The target was the ribosome maturation factor RimP N-terminal domain-containing protein from Lachnospiraceae.

Target sequence: MRHEIKKIAKITDELTTFFLEYNAKIVEIKLEETGENKIISVLAKQIDNVDEVIKEIKEHLSYERAIEMEEYYWELTGESECHDGLSLVGVMVDEASLDYSIEDSFVYVELIRKHEVQRKKK

Starting nanobody, numbered sequentially along its chain: QVQLVESGGGSVQAGGSLRLSCAASGKISIINNLGWFRQAPGKEREGVAALYTGKGITYYADSVKGRFTVSLDNAKNTVYLQMNSLKPEDTALYYCAASELLRPVGLDESKYDYWGQGTQVTVSA

Co-folded model of the target and the binder:
């Protein structure tokens, strides 16, 4: 719960920065709240190197969310302007999905962040 | 939608080898995990081997480590299970499975959304 709004904003900051560094010409962001879940959807279009982009996404979002590690990293970085890439996103989300098209030059990422009380620690 | 079709099953004597194949088709861009599961008669289905495509990370059940190898041919969208030094205990119906999750899910059956029909492997003493 602490810093929840800022953490959501940080997730969008990291994704936007990542896609812009790969020269995406259009980045569409959608934030939704459904019950206790926050859904962050990012559609990046007109990307030159989709296959390189998806490789980086698969590597960095491969981490399972760890609430203890999330709070630890947040206390170290706080609201800083330090961009640690997508690795921070990986420890802050409960679910992630990826879709893409090399031919149509787009990448779509959907992230789900659940309220801490909903999850078991196992 | 994703379709998975297994092949390569059959009968072999203990100590022999088989290679299973699983061809994936449909919207494969959403698949990030591929796994092999098996169910022997009278037993619960169990995980055998799995692969996370983003980093090439592999997982194996303790009972098959060093004998089985999972691999992926991206050009053919086909995952393989090379089974060496087969034992009668490896006799089972082998299933290919896939997951959309963008993280390694290992041998956790509950995380796999797409399943094939299975291919039978029989290992005689």
């Amino acid at each position: 719960m602490r810093h929840e709004i800022k953490k959501i904003a940080k997730i969008t900051d990291e994704l936007t920065t990542f896609f812009l560094e790969y020269n995406a010409k259009i980045v569409e962001i959608k934030l939704e709240e459904t019950g206790e879940n926050k859904i962050i959807s990012v559609l990046a279009k007109q990307i030159d190197n989709v296959d390189e982009v998806i490789k980086e996404i698969k590597e960095h979002l491969s981490y399972e969310r760890a609430i203890e590690m999330e709070e630890y990293y947040w206390e170290l970085t706080g609201e800083s302007e330090c961009h640690d890439g997508l690795s921070l996103v990986g420890v802050m989300v409960d679910e992630a999905s990826l879709d893409y098209s090399i031919e149509d030059s787009f990448v779509y990422v959907e992230l789900i962040r659940k309220h801490e009380v909903q999850r078991k620690k196992k | 939608q994703v379709q998975l079709v297994e092949s390569g099953g059959g009968s072999v004597q203990a100590g022999g080898s088989l290679r299973l194949s699983c061809a994936a088709s449909g919207k494969i861009s959403i698949i990030n995990n591929l796994g092999w599961f098996r169910q022997a008669p009278g037993k619960e289905r169990e995980g055998v081997a799995a692969l996370y495509t983003g980093k090439g990370i592999t997982y194996y059940a303790d009972s098959v480590k060093g004998r089985f190898t999972v691999s992926l041919d991206n050009a053919k969208n086909t995952v393989y299970l090379q089974m060496n030094s087969l034992k009668p205990e490896d006799t089972a119906l082998y299933y290919c499975a896939a997951s959309e999750l963008l993280r390694p899910v290992g041998l956790d059956e509950s995380k796999y959304d797409y399943w094939g029909q299975g291919t039978q492997v029989t290992v005689s003493a």

All structures and effects were called from computational predictions, with no laboratory measurement.

## Step 1

The nanobody received p.Ile30Phe, p.Lys55Arg and p.Ser110Glu. Ile30 in CDR1 had rested against target Asp99, Lys55 in CDR2 had hydrogen-bonded to the backbone of target Glu59, and Ser110 in CDR3 had no lasting contact. Should these edits be adopted, the target would be held far more weakly, according to the prediction. No reliable complex emerged to indicate which was responsible, and the starting design remained the baseline.

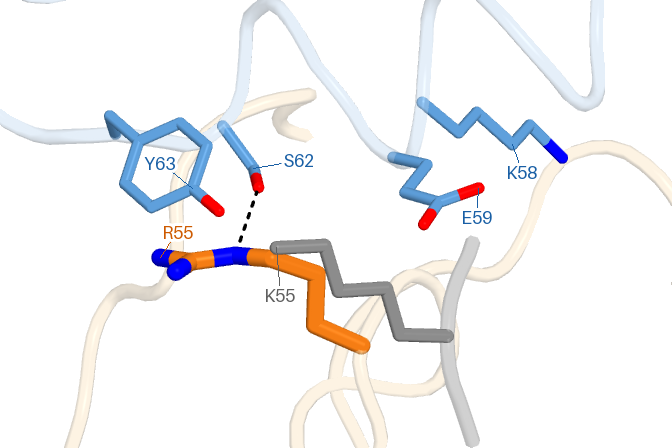
Edit p.Lys55Arg near target Lys58, Glu59 and Ser62, with the old side chain gray, the new one orange and target residues blue. These views use one predicted model apiece and draw its polar contacts as dashes; some don't hold up in repeat predictions, and the text doesn't count them.

## Step 2

The edit p.Ile30Tyr alone replaced the side chain lying against target Asp99. The predicted verdict was reduced binding, and the edit was dropped. The binder's placement became uncertain, possibly because an aromatic ring fitted poorly where the smaller, branched isoleucine had sat.

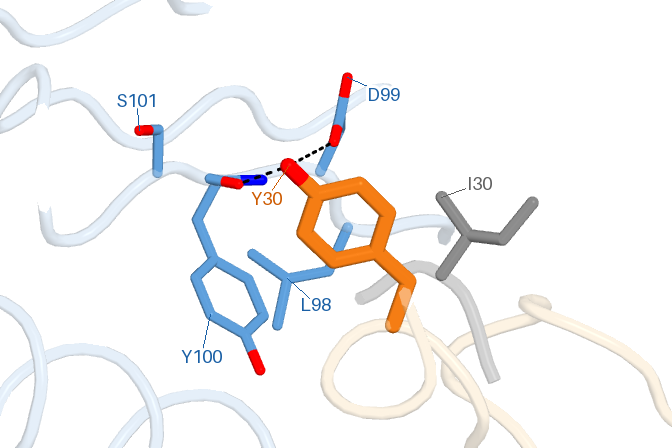
Edit p.Ile30Tyr beside target Leu98, Asp99 and Tyr100.

## Step 3

This step combined p.Ser29Asp, p.Thr53Lys and p.Leu102Tyr. Ser29 had hydrogen-bonded to target Asp99, and Thr53 to target Lys58. Leu102 in CDR3 had nestled between the target's helix (Lys58, Leu61) and strand (Ala96 to Leu98). Introducing the edits greatly decreased predicted affinity, and they were discarded. No dependable arrangement was found. Both new charges may have faced like charges, and tyrosine may have overfilled the leucine's site.

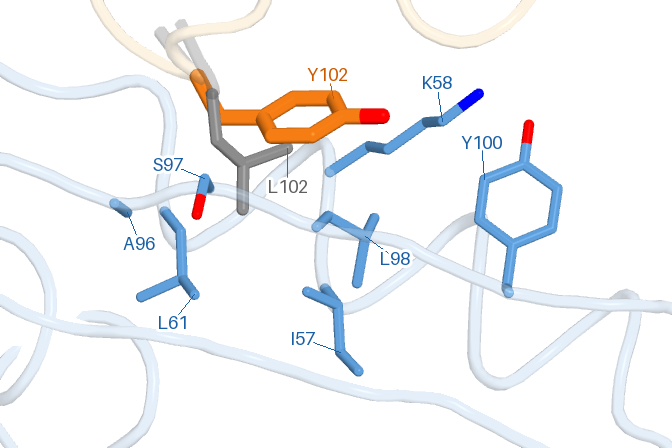
Edit p.Leu102Tyr among target Lys58, Leu61, Ala96 and Leu98.

## Step 4

The edits were p.Ile30Tyr, p.Leu101Tyr and p.Pro104Ala. Ile30 had touched target Asp99, Leu101 had grazed target Glu95 and Ala96, and Pro104 had leaned on target Ser62. The variant was predicted to hold the target far more weakly and was rejected. Its position was unresolved. The decline exceeded that for p.Ile30Tyr alone, suggesting an added cost from one or both CDR3 edits.

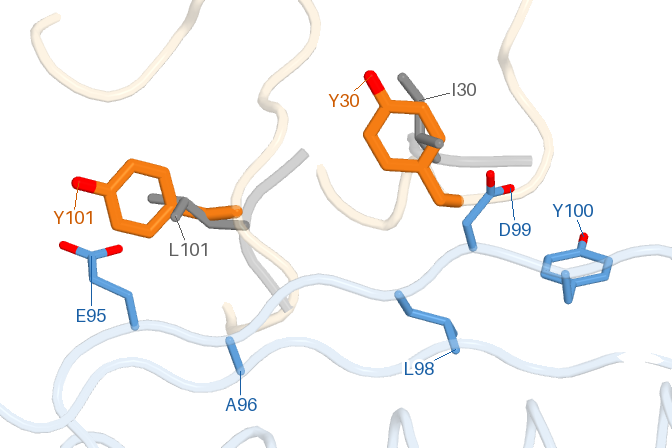
Edits p.Ile30Tyr and p.Leu101Tyr, overlaid on the baseline pose, near target Glu95, Ala96 and Asp99.

## Step 5

Here p.Ser29Thr was paired with p.Arg103Tyr. Ser29 had contacted target Asp99 and Tyr100, while Arg103 had lain against target Ser62 and Glu64. The computed verdict was reduced binding, so the baseline stood. The model could not place the binder reliably; losing a positive charge beside an acidic patch may have contributed.

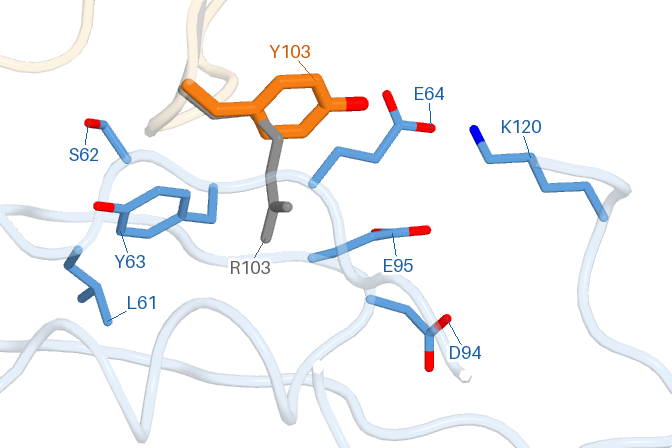
Edit p.Arg103Tyr near target Ser62, Glu64, Asp94 and Glu95.

## Step 6

This step applied p.Ser29Asn, p.Arg103Lys and p.Glu109Pro. Ser29 had bonded to target Asp99, Arg103 had touched target Ser62 and Glu64, and Glu109 had no persistent partner. Introducing the edits increased predicted affinity, and all three entered the baseline.

Lys103 hydrogen-bonded to the backbone of target Tyr63, Gly90 and Val93 and lay against target Asp94 and Glu95. Asn29 touched only target Tyr100, Pro109 made no steady contact, and the binder's hydrogen bonds to target Lys58 were lost. A lysine amine suits a cluster of backbone carbonyls and plausibly drove the gain, although it was not tested alone.

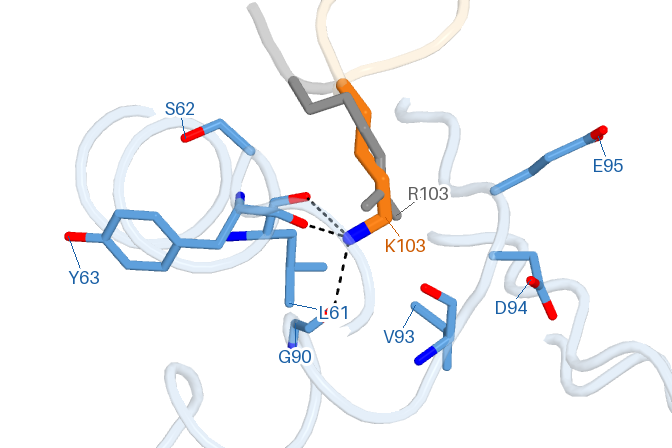
Edit p.Arg103Lys among target Tyr63, Gly90, Val93 and Asp94.

## Step 7

The edits p.Leu102Pro and p.Lys103His altered neighboring CDR3 residues. Leu102 had paired its backbone with that of target Ala96, and Lys103 had bonded to the backbone of target Tyr63, Gly90 and Val93. If they were adopted, the target would be expected to be held far more weakly, so neither was kept. No credible complex resulted. Proline lacks a backbone amide hydrogen, and histidine probably could not match lysine's reach.

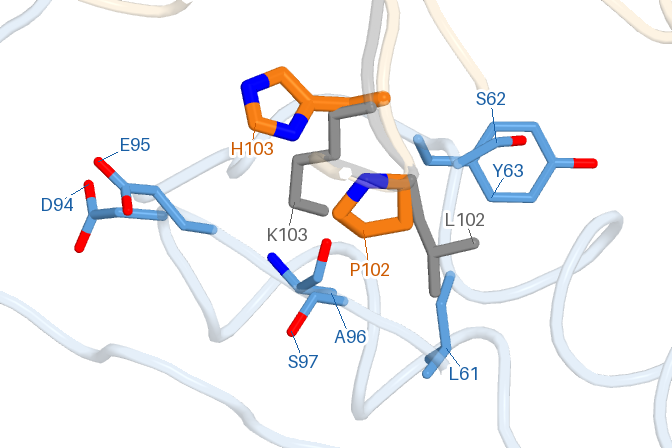
Edits p.Leu102Pro and p.Lys103His, overlaid on the baseline pose, near target Leu61, Tyr63 and Ala96.

## Step 8

This step joined p.Tyr52Trp in CDR2 with p.Glu100Arg in CDR3. Tyr52 had only brushed target Ser62, and Glu100 had skimmed target Ala96 to Leu98. The predicted verdict was improved binding, and both edits were carried forward. Trp52 rested on target Ser62 and Tyr63, and Arg100 formed a salt bridge with target Glu110. Either the added packing or the charge reversal beside an acidic surface could have helped.

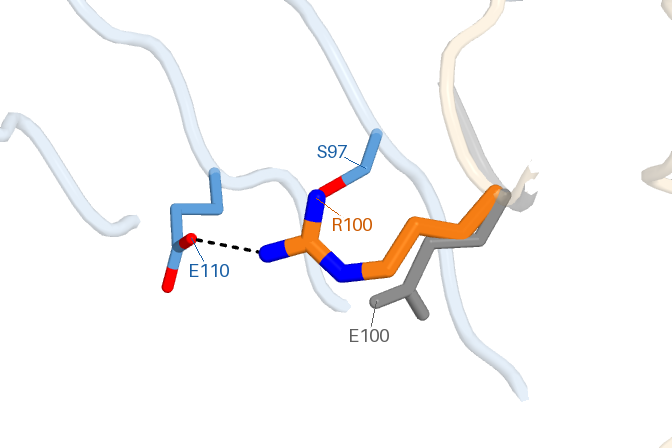
Edit p.Glu100Arg with target Ser97 and Glu110.

## Step 9

Next came p.Ile30Trp and p.Lys103Leu. Ile30 had by then settled against target Ile54, Leu98 and Tyr100, while Lys103 bonded to the backbone of target Tyr63 and Gly90. Introducing the pair sharply decreased computed affinity, and it was set aside. The binding geometry was indeterminate. Tryptophan may have been too bulky, and a leucine side chain cannot donate hydrogen bonds.

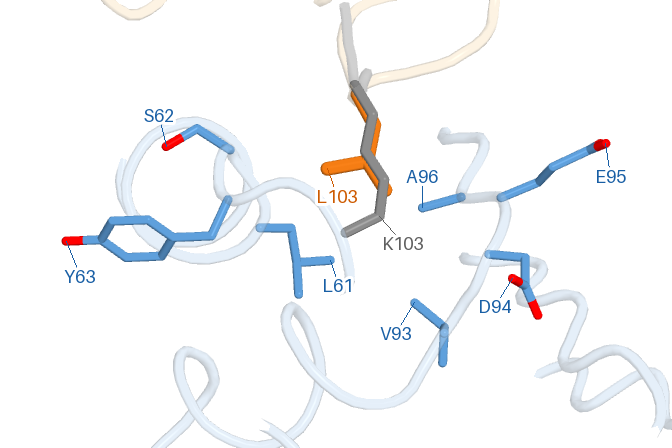
Edit p.Lys103Leu near target Tyr63, Val93, Asp94 and Glu95.

## Step 10

The edits were p.Ile31Pro and p.Lys55Arg. Ile31 had lightly touched target Lys58, and Lys55 had lain on target Tyr63. The variant was predicted to hold the target more weakly and was not retained. Pro31 still grazed target Lys58, but Arg55 had no steady contact. Binder Lys27 and Asn29 lost their hydrogen bonds to target Tyr100, while other CDR1 contacts formed, suggesting that proline had shifted the loop.

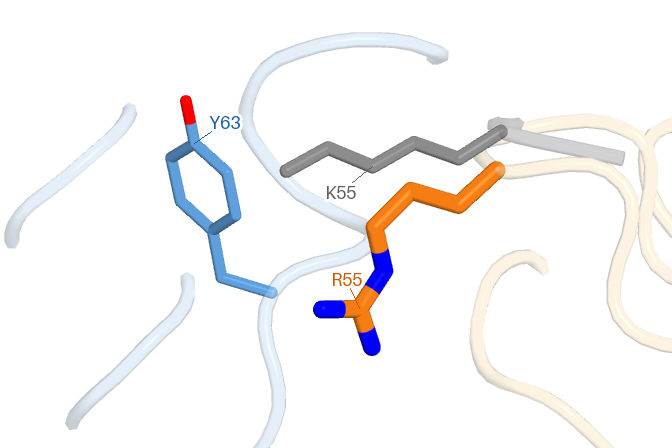
Edit p.Lys55Arg beside target Tyr63.

## Step 11

The edit p.Gly106Pro changed a CDR3 residue with no lasting target contact. The modelled verdict was essentially unchanged binding, and the baseline kept glycine. Pro106 also stayed clear of the target, so stiffening this position apparently mattered little.

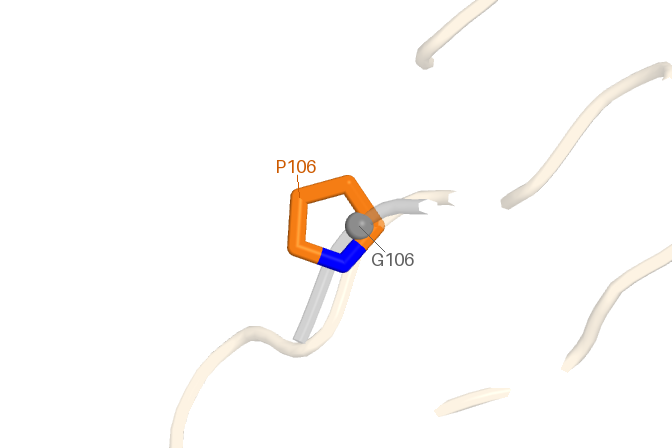
Edit p.Gly106Pro, with no target residue close enough to be drawn.

## Step 12

This step comprised p.Asn29Tyr, p.Arg100Tyr and p.Pro104Tyr. Asn29 had hydrogen-bonded to target Lys58 and Tyr100, Arg100 had paired with target Glu110, and Pro104 had touched target Glu64. Introducing the tyrosines greatly decreased predicted affinity, and none was kept. No trustworthy placement emerged. Added bulk and the loss of the arginine's charge were both possible causes.

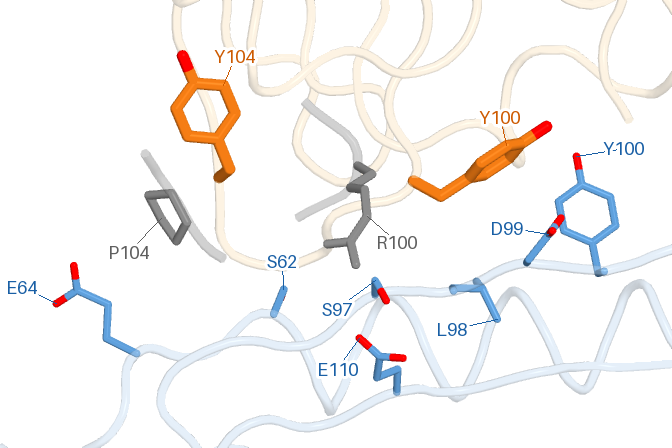
Edits p.Arg100Tyr and p.Pro104Tyr near target Glu64, Ser97 and Glu110.

## Step 13

The binder received p.Ile30Val, p.Leu101Val and p.Lys103Pro. Ile30 had contacted target Ile54, Leu98 and Tyr100, Leu101 target Glu95, and Lys103 the target backbone at Tyr63 and Gly90. With these edits, the target was expected to be held far more weakly, and they were rejected. The complex was poorly defined. The shorter valines may have loosened packing, while proline removed the lysine's amine.

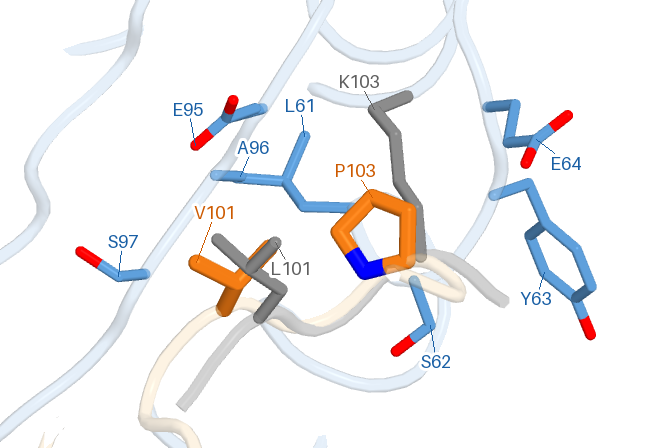
Edits p.Lys103Pro and p.Leu101Val near target Tyr63, Glu95 and Ala96.

## Step 14

The edits were p.Lys27Thr, p.Lys55Arg and p.Lys103Glu. Lys27 in CDR1 had formed a salt bridge with target Asp99, Lys55 had touched target Tyr63, and Lys103 had lain beside target Asp94 and Glu95. The predicted verdict was greatly reduced binding, leaving the baseline in place. The binder could not be positioned with confidence. Removing a salt bridge partner and placing glutamate among acidic residues were both likely liabilities.

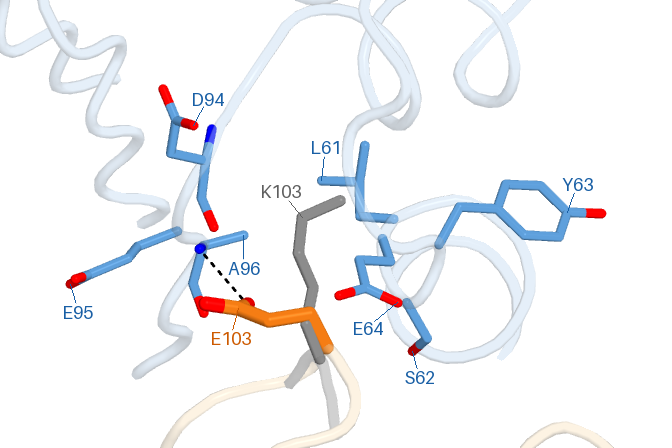
Edit p.Lys103Glu near target Tyr63, Glu64, Asp94 and Glu95.

## Step 15

The single edit p.Trp52Thr replaced the ring resting on target Ser62 and Tyr63. Introducing it increased predicted affinity, and it joined the baseline. Thr52 made no steady contact, but binder Thr53 and the Ile31 backbone gained hydrogen bonds to target Lys58, and Leu102 regained target Leu61. The smaller residue probably let its neighbors seat better, which suggested that step 8 had owed more to Arg100.

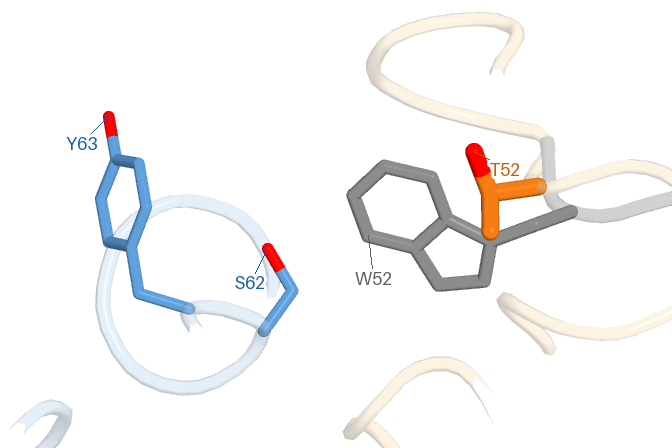
Edit p.Trp52Thr beside target Ser62 and Tyr63.

## Step 16

The edit p.Arg100Tyr was applied alone, with Arg100 now only skimming target Ala96 to Leu98. Were it adopted, the target would be held far more weakly by prediction, so arginine was retained. Tyr100 of the binder lay against target Ser97, and binder Asn32 gained contact with target Lys58. These contacts did not explain the decline; longer-range attraction between arginine and the acidic target may have been lost.

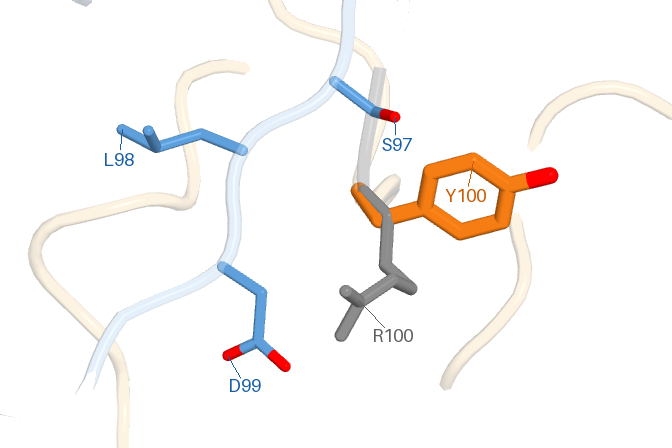
Edit p.Arg100Tyr beside target Ser97, Leu98 and Asp99.

## Final design

The best design came from step 15 and carried p.Ser29Asn, p.Tyr52Thr, p.Glu100Arg, p.Arg103Lys and p.Glu109Pro. It was predicted to bind far better than the starting nanobody, with a confidently modelled interface.

Final sequence: QVQLVESGGGSVQAGGSLRLSCAASGKINIINNLGWFRQAPGKEREGVAALTTGKGITYYADSVKGRFTVSLDNAKNTVYLQMNSLKPEDTALYYCAASRLLKPVGLDPSKYDYWGQGTQVTVSA

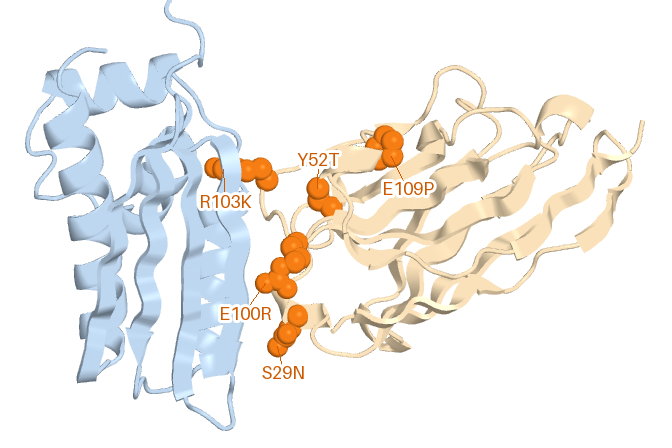
The final complex, with the target pale blue, the binder pale orange and side chains differing from the start as orange spheres.

## Interface requirements

The predictions favored a CDR3 with leucine at 102, set against target Lys58, Leu61 and Ala96, and lysine at 103, bonded to the backbone of target Tyr63, Gly90 and Val93. They also favored positive charge toward the acidic target strand: Lys27 paired with target Asp99, Lys111 paired with target Glu95, and Arg100 lay nearby. Aliphatic Ile30 covered target Leu98 and Tyr100, while polar Asn29 and Thr53 supplied hydrogen bonds to target Tyr100 and Lys58, respectively. Position 52 did best with a small side chain.

Single edits argued against tyrosine at binder positions 30 and 100 and tryptophan at 52. Combined edits suggested, less directly, avoiding replacement of Leu102 or Lys103, proline at 31, arginine at 55, and new acidic residues facing the target's carboxylates.